# A minibinder for a Chloroflexota response regulator receiver domain

Our target is a response regulator receiver domain protein from Chloroflexota.

Target sequence: MSYSLLIVDDNLSLANLYQIVFERQAWRVSRVSSGQEALTSLSAAVPDVVLLDVMMPDMNGIEVCRRIRDAYPTPPPRIVVYTANARSETRETSLAAGADIFFTKTVSVFELPARILAYLQQTDRPG

Starting binder: VRRRRRRRRLSARERRQLREALRFYIDLLERAMEGEGEGAGREEREKIERERREVVRMIRELSQ

Predicted structure:
């Protein structure tokens, strides 16, 4: 069984890198370049995980988190923020907006699939 | 260290695209080091610098 990922990032080169990394770990990957496209994509098919950056210049990533969580109050999707912005306020605001995981660039892009998978396996178990 | 016949798995265009993506990733790592204004900056900065060095090595390998 494979997990599905939606990448929300307006930087095509970075989205390409994320897609390569996750597909090599057998994830099914889709990509969109805006928050509105993300909401449209989710209405057609809900992925296991959404990966986004809160520091996107054309897109308020924290607002994207809020909109997704408003439409999907409980997972799926899990919302993973992966960002260069390590300020504590950004982490707190992202989690309050509905992000499930907040990673900074201290986590290697090559470690993301394993880190996210470990989280899913811990939290997807019934209680 | 193992030398591999990787040329057949990626086209020249695919290798160029991957190198470009890795260079953008380096830019993000550099911004992350600049953005460490709070908390435990040294250990985190060292981790980010190690990753940057690894990515530079990957770019070099893709250039061969």
């Amino acid at each position: 069984m494979s997990y599905s990922l939606l990448i929300v990032d307006d930087n095509l080169s970075l989205a390409n890198l994320y897609q390569i990394v996750f597909e090599r770990q057998a994830w099914r990957v889709s990509r969109v370049s805006s928050g509105q496209e993300a909401l449209t994509s989710l209405s057609a098919a809900v992925p296991d995980v959404v990966l986004l950056d809160v520091m996107m210049p054309d897109m308020n990533g924290i607002e994207v988190c809020r909109r997704i969580r408003d439409a999907y109050p409980t997972p799926p999707p899990r919302i993973v923020v992966y960002t260069a912005n390590a300020r504590s306020e950004t982490r707190e605001t992202s989690l309050a907006a509905g992000a499930d995981i907040f990673f900074t660039k201290t986590v290697s892009v090559f470690e993301l699939p394993a880190r996210i998978l470990a989280y899913l396996q811990q939290t997807d178990r019934p209680g | 260290v193992r030398r591999r016949r990787r040329r057949r798995r990626l086209s020249a265009r695919e290798r160029r695209q991957l190198r470009e993506a890795l260079r953008f990733y380096i830019d993000l790592l550099e911004r992350a080091m600049e953005g460490e204004g709070e908390g435990a900056g040294r250990e985190e900065r060292e981790k980010i610098e190690r990753e940057r060095r690894e990515v530079v090595r990957m770019i070099r390998e893709l250039s061969q």

Every structure and binding outcome we discuss is computed rather than measured.

## The helical face

We begin with E44Q, I48Q and M58Y, and predicted affinity is lower than for the starting design, our incumbent. All three sit on the binder's second helix, where Glu44 meets the target's Thr106, Ile48 its Lys105 and Thr106, and Met58 its Phe110. The candidate cannot be placed reliably, so we cannot say which contact suffers.

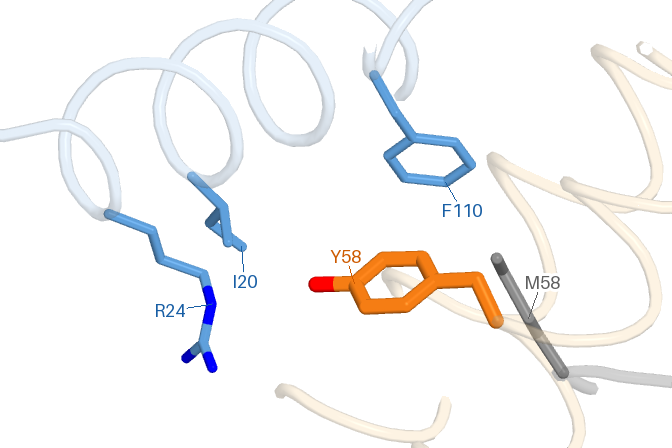
M58Y near the target's Ile20, Arg24 and Phe110, with the old side chain gray, the new one orange and target residues blue. Here and below, any dashes link polar atoms that lie close in one sampled model; the text follows the consensus of the predictions, so the two can differ.

Next come Y25F and E38L, and the modelled interaction gets much weaker. The binder's Tyr25, on the first helix, rests against the target's Leu17 and Val109 and hydrogen-bonds to the Val109 backbone. Its loop residue Glu38 bonds to the target's Ser88. Neither new side chain can make such a bond, a plausible cause, though the new pose is uncertain.

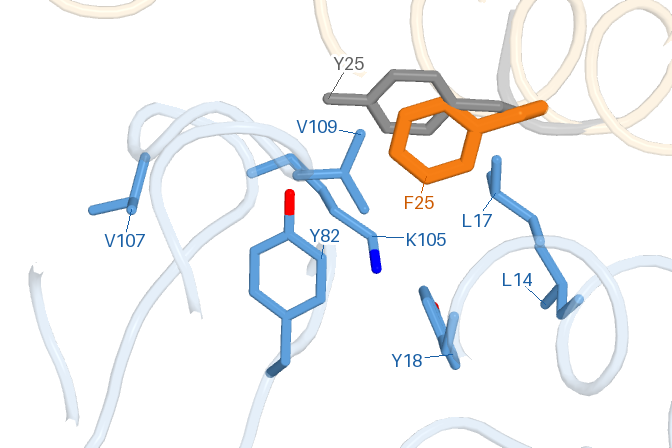
Y25F beside the target's Leu17, Tyr82 and Val109.

Pairing A21S with Y25H is predicted to weaken binding. The binder's Ala21 and Tyr25 both cover the target's Leu17. No dependable pose emerges, but more polar side chains may suit that greasy surface poorly, and histidine has less reach than tyrosine.

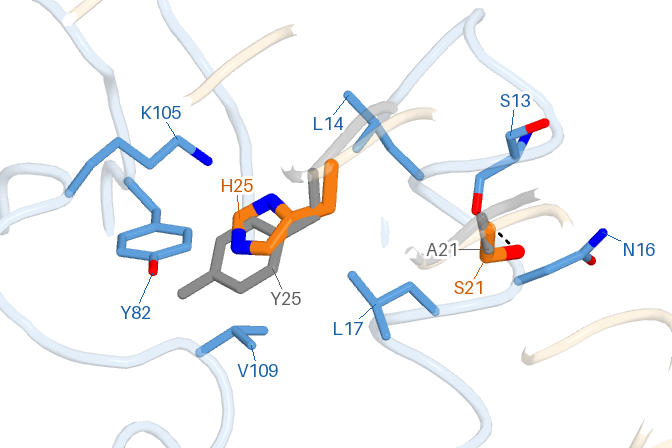
Y25H and A21S around the target's Leu14, Leu17 and Val109.

With Q17E, I48R and M58L, predicted affinity is lower. The binder's Gln17 only grazes the target's Asn16, while the other swaps alter established contacts. Arginine at 48 could bring positive charge near the target's Lys105, but without a trustworthy pose that is conjecture.

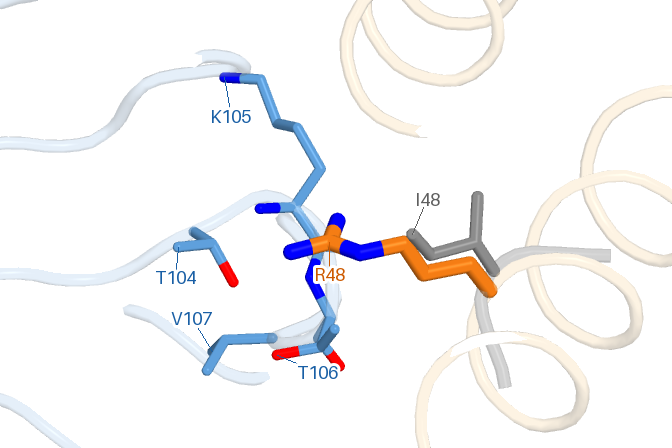
I48R, laid onto the earlier design's pose, near the target's Lys105 and Thr106.

## Around the target's Lys105, Thr106 and Ser108

Now take R5F, A32M and I48Y: the modelled interaction gets stronger. The binder's Tyr48 keeps isoleucine's partners, the target's Lys105 and Thr106, and its ring may offer their carbon atoms a broader surface. Binder position 32 moves from the target's Lys105 to Ala84, and binder Leu28 loses its hold on Lys105. Position 5 makes no lasting contact either way. We cannot divide the credit, and all three swaps enter the new incumbent.

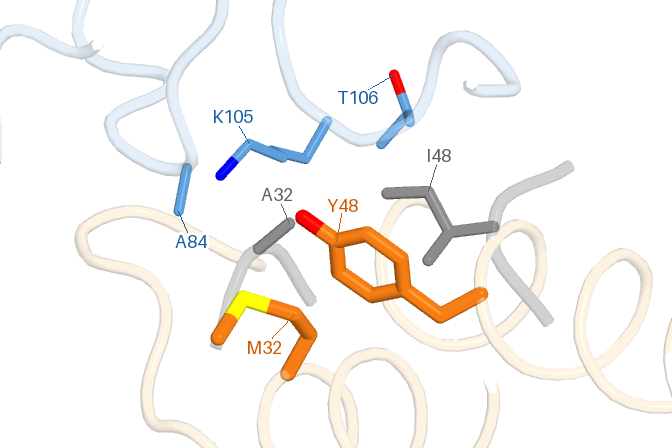
I48Y and A32M with the target's Ala84, Lys105 and Thr106.

For R3W, L10Y and E51H, predicted affinity is lower. The binder's Trp3 newly reaches the target's Arg24 and Phe110, and Tyr10 hydrogen-bonds to that arginine where leucine simply leaned on it. On the second helix, His51 still touches the target's Ser108 but trades glutamate's bond to it for one to the Thr106 backbone. These contacts do not explain the decline.

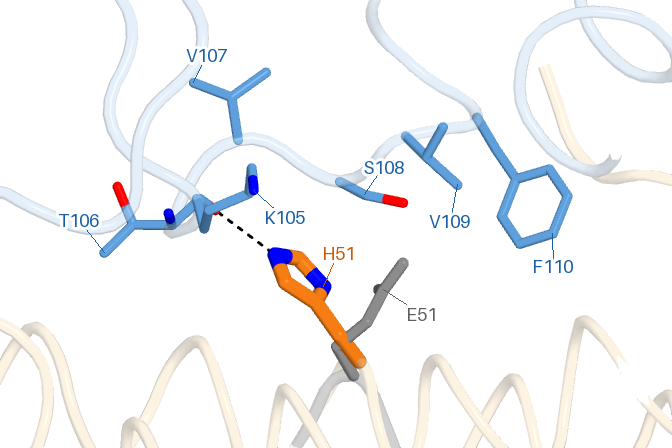
E51H beside the target's Thr106 and Ser108.

Combining L18F with E51I is predicted to strengthen binding. On the binder's first helix, Phe18 keeps leucine's contact with the target's Ile20 and extends to Arg24. Binder Ile51 gives up the hydrogen bond to the target's Ser108 but nestles against both Ser108 and Thr106. Elsewhere, binder Met32 gains the target's Lys105, and binder Glu38 loses a salt bridge to its Arg87. Wider nonpolar contact seems to outweigh the lost polar bonds, and both swaps carry forward.

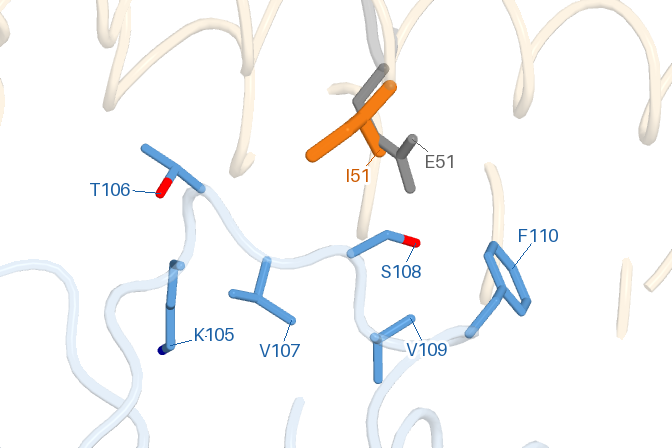
E51I beside the target's Thr106 and Ser108.

## The two helices and the N-terminal loop

With L22A and F24Y, the modelled interaction gets much weaker. In the incumbent's first helix, Leu22 meets the target's Phe110, and Phe24 its Ser13 and Leu14. Alanine may leave a gap, or the added hydroxyl may fit badly, but the pose is too uncertain to tell.

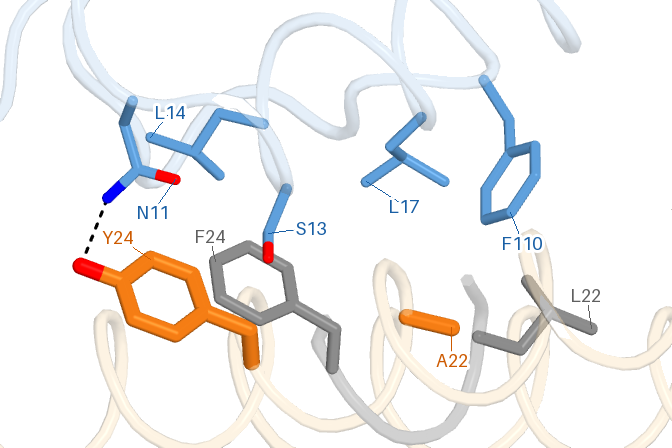
F24Y and L22A with the target's Ser13, Leu14 and Phe110.

The next candidate carries L10N, F18W and Y48Q, and predicted affinity is far lower. It has no reliable placement. Asparagine and glutamine offer less nonpolar surface to the target's Arg24 and its Lys105–Thr106 stretch, respectively, while tryptophan may be too bulky beside the target's Ile20.

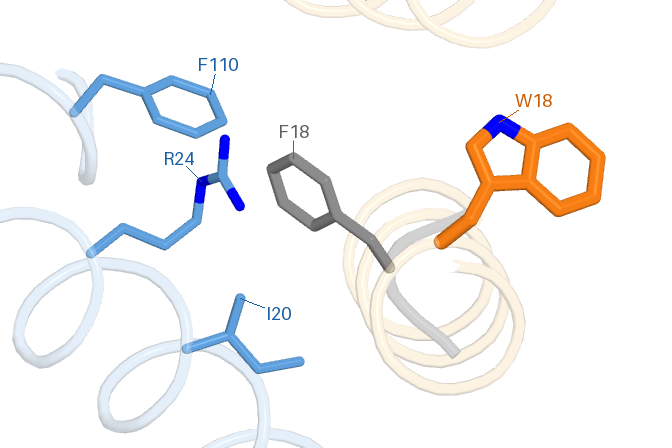
F18W, laid onto the earlier design's pose, near the target's Ile20, Arg24 and Phe110.

Together, F5Y, Y48W and V55L are predicted to weaken binding sharply. The binder's Phe5 and Val55 only brush the target's Arg24 and Phe110, respectively, so suspicion falls on position 48. Tryptophan may not fit against the target's Lys105 and Thr106 as tyrosine does, though the model gives no firm pose to check.

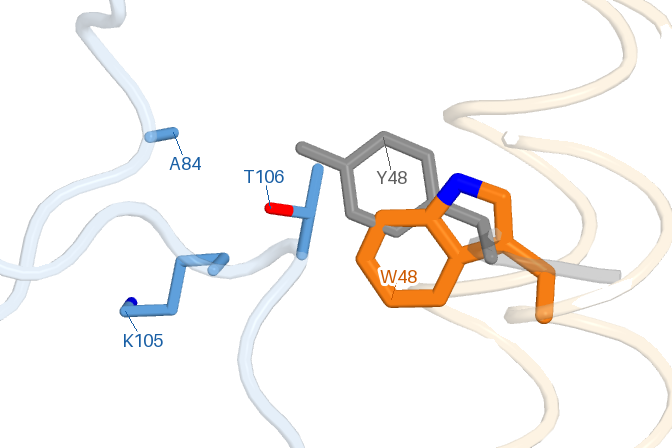
Y48W near the target's Ala84, Lys105 and Thr106.

What about R8E, F18L and I51N? Predicted affinity is far lower. The binder's Glu8 removes a positive charge near the target's Arg24, yet hardly meets it. Binder Leu18 keeps the target's Ile20 but loses Arg24, and Asn51 keeps Ser108 while exchanging contact with Thr106 for a hydrogen bond to the Lys105 backbone.

Neighbours shift too. Binder Tyr25 leaves the target's Phe110, bonds to Tyr82 and joins binder Leu28 against Lys105, which binder Met32 releases. The new hydrogen bonds apparently cannot repay the lost nonpolar contact.

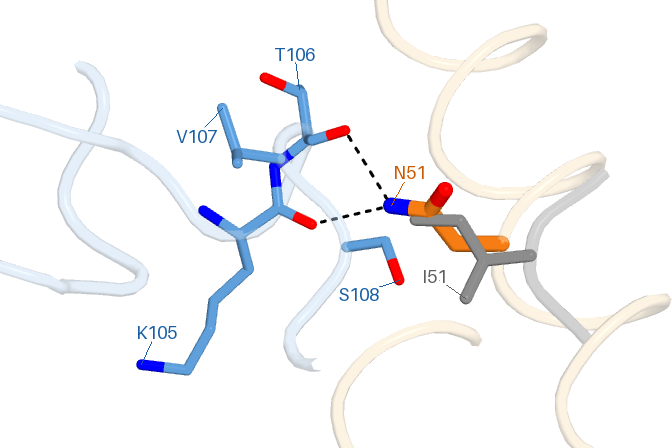
I51N beside the target's Lys105, Thr106 and Ser108.

With R8E, F24R and K47R, the modelled interaction gets weaker. The binder's Glu8 finds no lasting partner, and Arg47 touches the target's Thr106 as lysine did. Arginine at binder position 24 keeps the target's Ser13 but loses Leu14, and binder Met32 slips off the target's Lys105. Those losses may contribute, as may a charge beside the leucine.

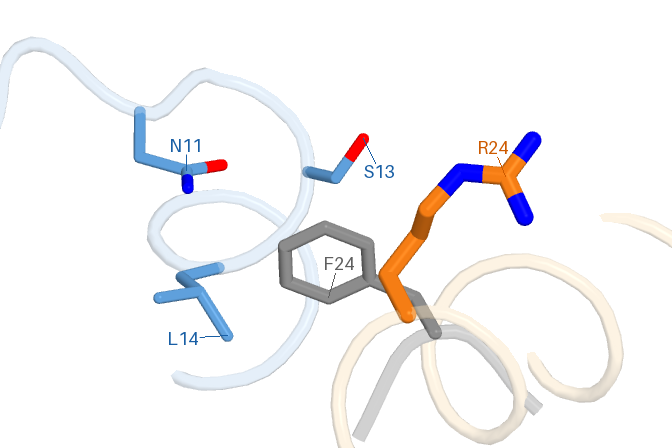
F24R near the target's Asn11, Ser13 and Leu14.

The set A21L, E44W and Y48Q is predicted to weaken binding greatly. Leucine could crowd the target's Leu17, where the binder's small Ala21 sits. The other swaps add bulk by the target's Thr106 and remove the ring against its Lys105. The model settles on no convincing arrangement, so each remains a suspect.

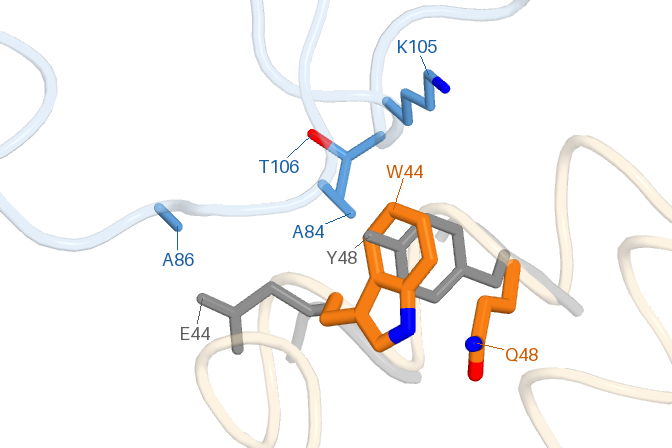
Y48Q and E44W, laid onto the earlier design's pose, near the target's Lys105 and Thr106.

For R4Q, F5L and F18V, predicted affinity is much lower, and the pose is unresolved. The binder's loop residues Arg4 and Phe5 merely skim the target's Gln25 and Arg24. The likelier cause is position 18, where valine is probably too short to span the target's Ile20 and Arg24.

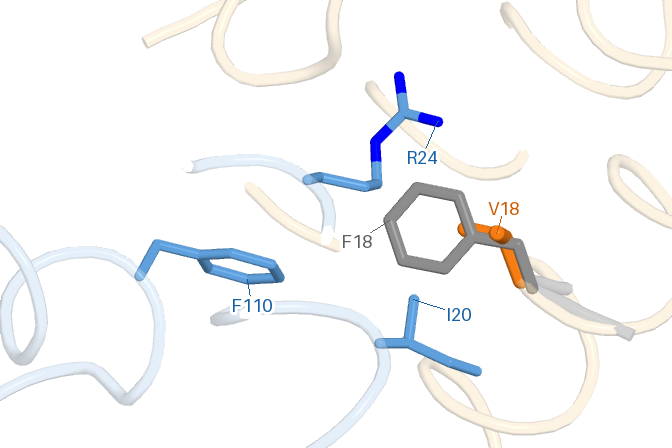
F18V, laid onto the earlier design's pose, near the target's Ile20, Arg24 and Phe110.

## The connecting loop, the first helix and the periphery

We turn to Q17N, L28F and E38I, and the modelled interaction gets stronger. Binder position 17 still just grazes the target's Ile20, but Phe28 settles against the target's Leu14 and Lys105, which leucine was scarcely reaching. In the loop between the binder's helices, Ile38 replaces a glutamate that had no stable partner. It lies against the target's Met55, Asn85 and Arg87, and forms a backbone-to-backbone hydrogen bond with Ala86.

These gains seem to outweigh binder Phe24 leaving the target's Leu14 and binder Met32 leaving its Lys105. All three swaps join the incumbent.

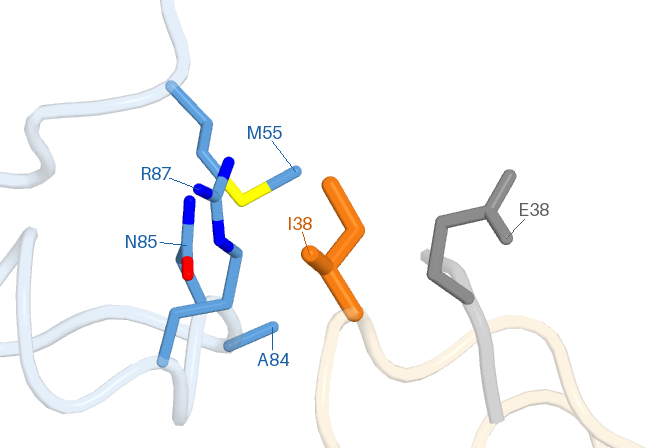
E38I among the target's Met55, Ala84, Asn85 and Arg87.

With R7A, Y25H and E44A, predicted affinity is far lower. Removing the binder's Arg7 should ease repulsion from the target's Arg24, but the other swaps shorten side chains at the interface. Binder Glu44 touches the target's Thr106, and Tyr25 spans its Leu17, Val109 and Phe110 while bonding to the Val109 backbone. Histidine probably cannot do both jobs, although the pose is doubtful.

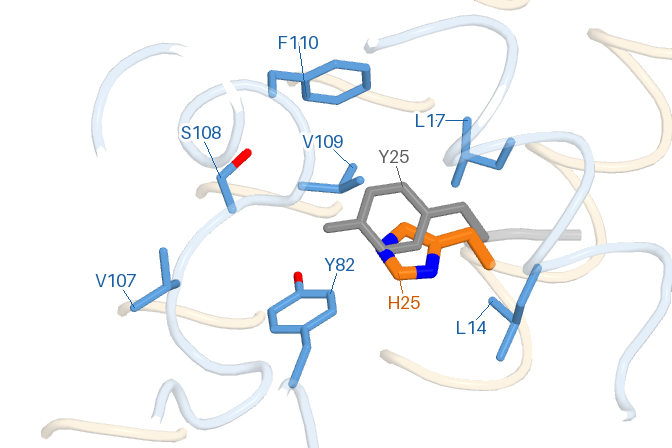
Y25H with the target's Leu17, Val109 and Phe110.

After R2A, R7K and E49R, the modelled interaction is essentially unchanged. Binder positions 2 and 49 have no consistent contact before or after. Binder Lys7 stays positive and only brushes the target's Arg24, while binder Arg4 lets go of its Gln25. These positions appear tolerant, and the incumbent stands.

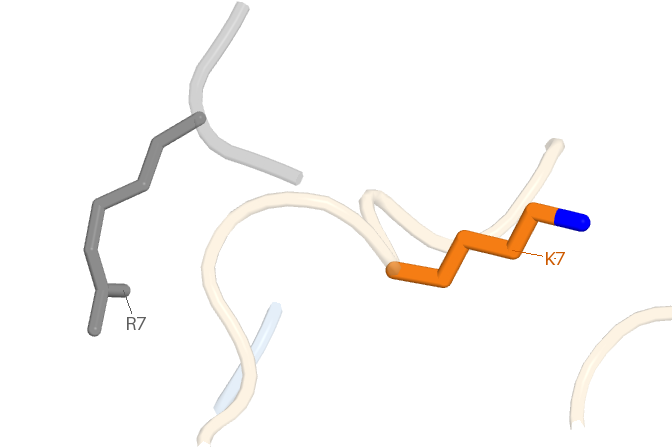
R7K, with the old binder laid onto the new pose and no target residue close enough to draw.

For F24G, K47A and V55A, predicted affinity is about the same. The binder's Gly24 hardly reaches the target's Ser13, Ala47 still touches its Thr106, and Ala55 loses a faint contact with its Phe110. Binder Leu22 gains the target's Leu17, while binder Arg4 leaves its Gln25. The ring at 24 looks dispensable here, perhaps because binder Phe28 now covers the target's Leu14. We keep the incumbent.

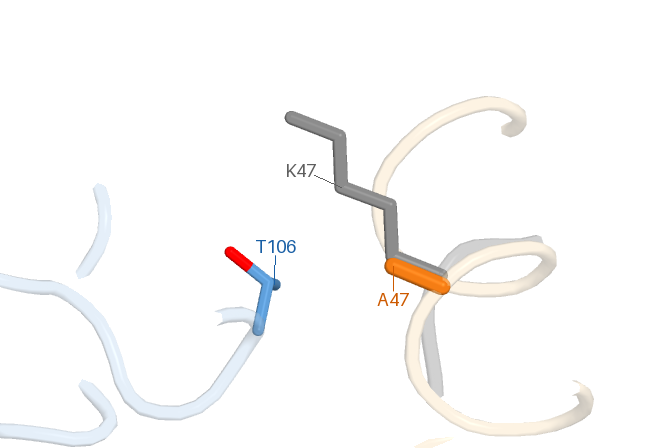
K47A beside the target's Thr106.

The combination of R8Q, Y25L and I38V is predicted to weaken binding considerably. Glutamine at binder position 8 removes a positive charge near the target's Arg24. However, Leu25 cannot supply tyrosine's bond to the target's Val109, and Val38 offers less surface to its Met55, Asn85 and Arg87. With no credible pose, either loss could be responsible.

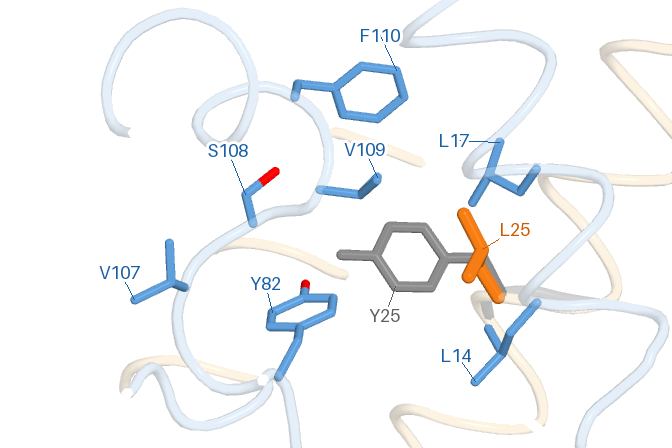
Y25L, laid onto the earlier design's pose, near the target's Leu17, Val109 and Phe110.

## What this target asks of a binder

The best design carries R5F, Q17N, L18F, L28F, A32M, E38I, I48Y and E51I. Its predicted affinity is far higher than the starting design's, and its interface is modelled with confidence.

Final binder: VRRRFRRRRLSARERRNFREALRFYIDFLERMMEGEGIGAGREEREKYERIRREVVRMIRELSQ

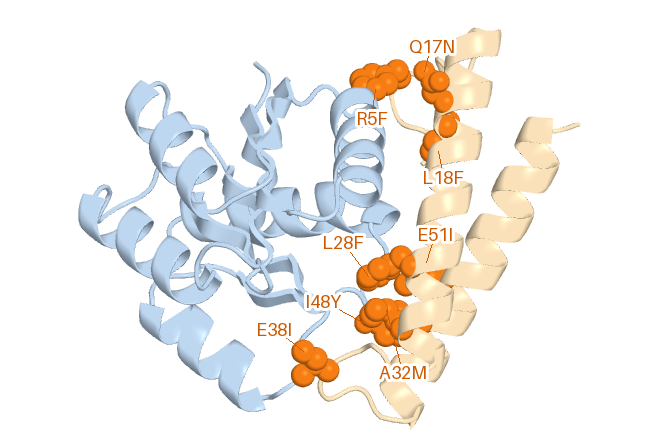
The final complex, with the target pale blue, the binder pale orange and side chains that differ from the start as orange spheres.

Because swaps always came in groups, preferences at single positions are inferences. On the binder's first helix, the predictions favor tyrosine at 25, covering the target's Leu17, Val109 and Phe110 and bonding to the Val109 backbone. Every candidate replacing it fares worse. They also favor phenylalanine at 18, against the target's Leu17, Ile20 and Phe110, and at 28, against its Leu14 and Lys105. A small Ala21 and a nonpolar Leu22 complete that face.

On the second helix, the predictions favor Tyr48 and Ile51 along the target's Lys105, Thr106 and Ser108, with Glu44 and Met58 retained on either side. In the connecting loop they favor Ile38 against the target's Met55, Asn85 and Arg87. Leucine and valine there appear only alongside a Tyr25 swap, so their merit is unclear.

Binder positions 2, 7, 47, 49 and 55 seem to allow some freedom, as does 24, though only with glycine and once Phe28 is present. The predictions argue against tryptophan at 18 or 48, smaller side chains at 18, glutamine or arginine at 48, and giving up snug nonpolar contact at 51 for a hydrogen bond.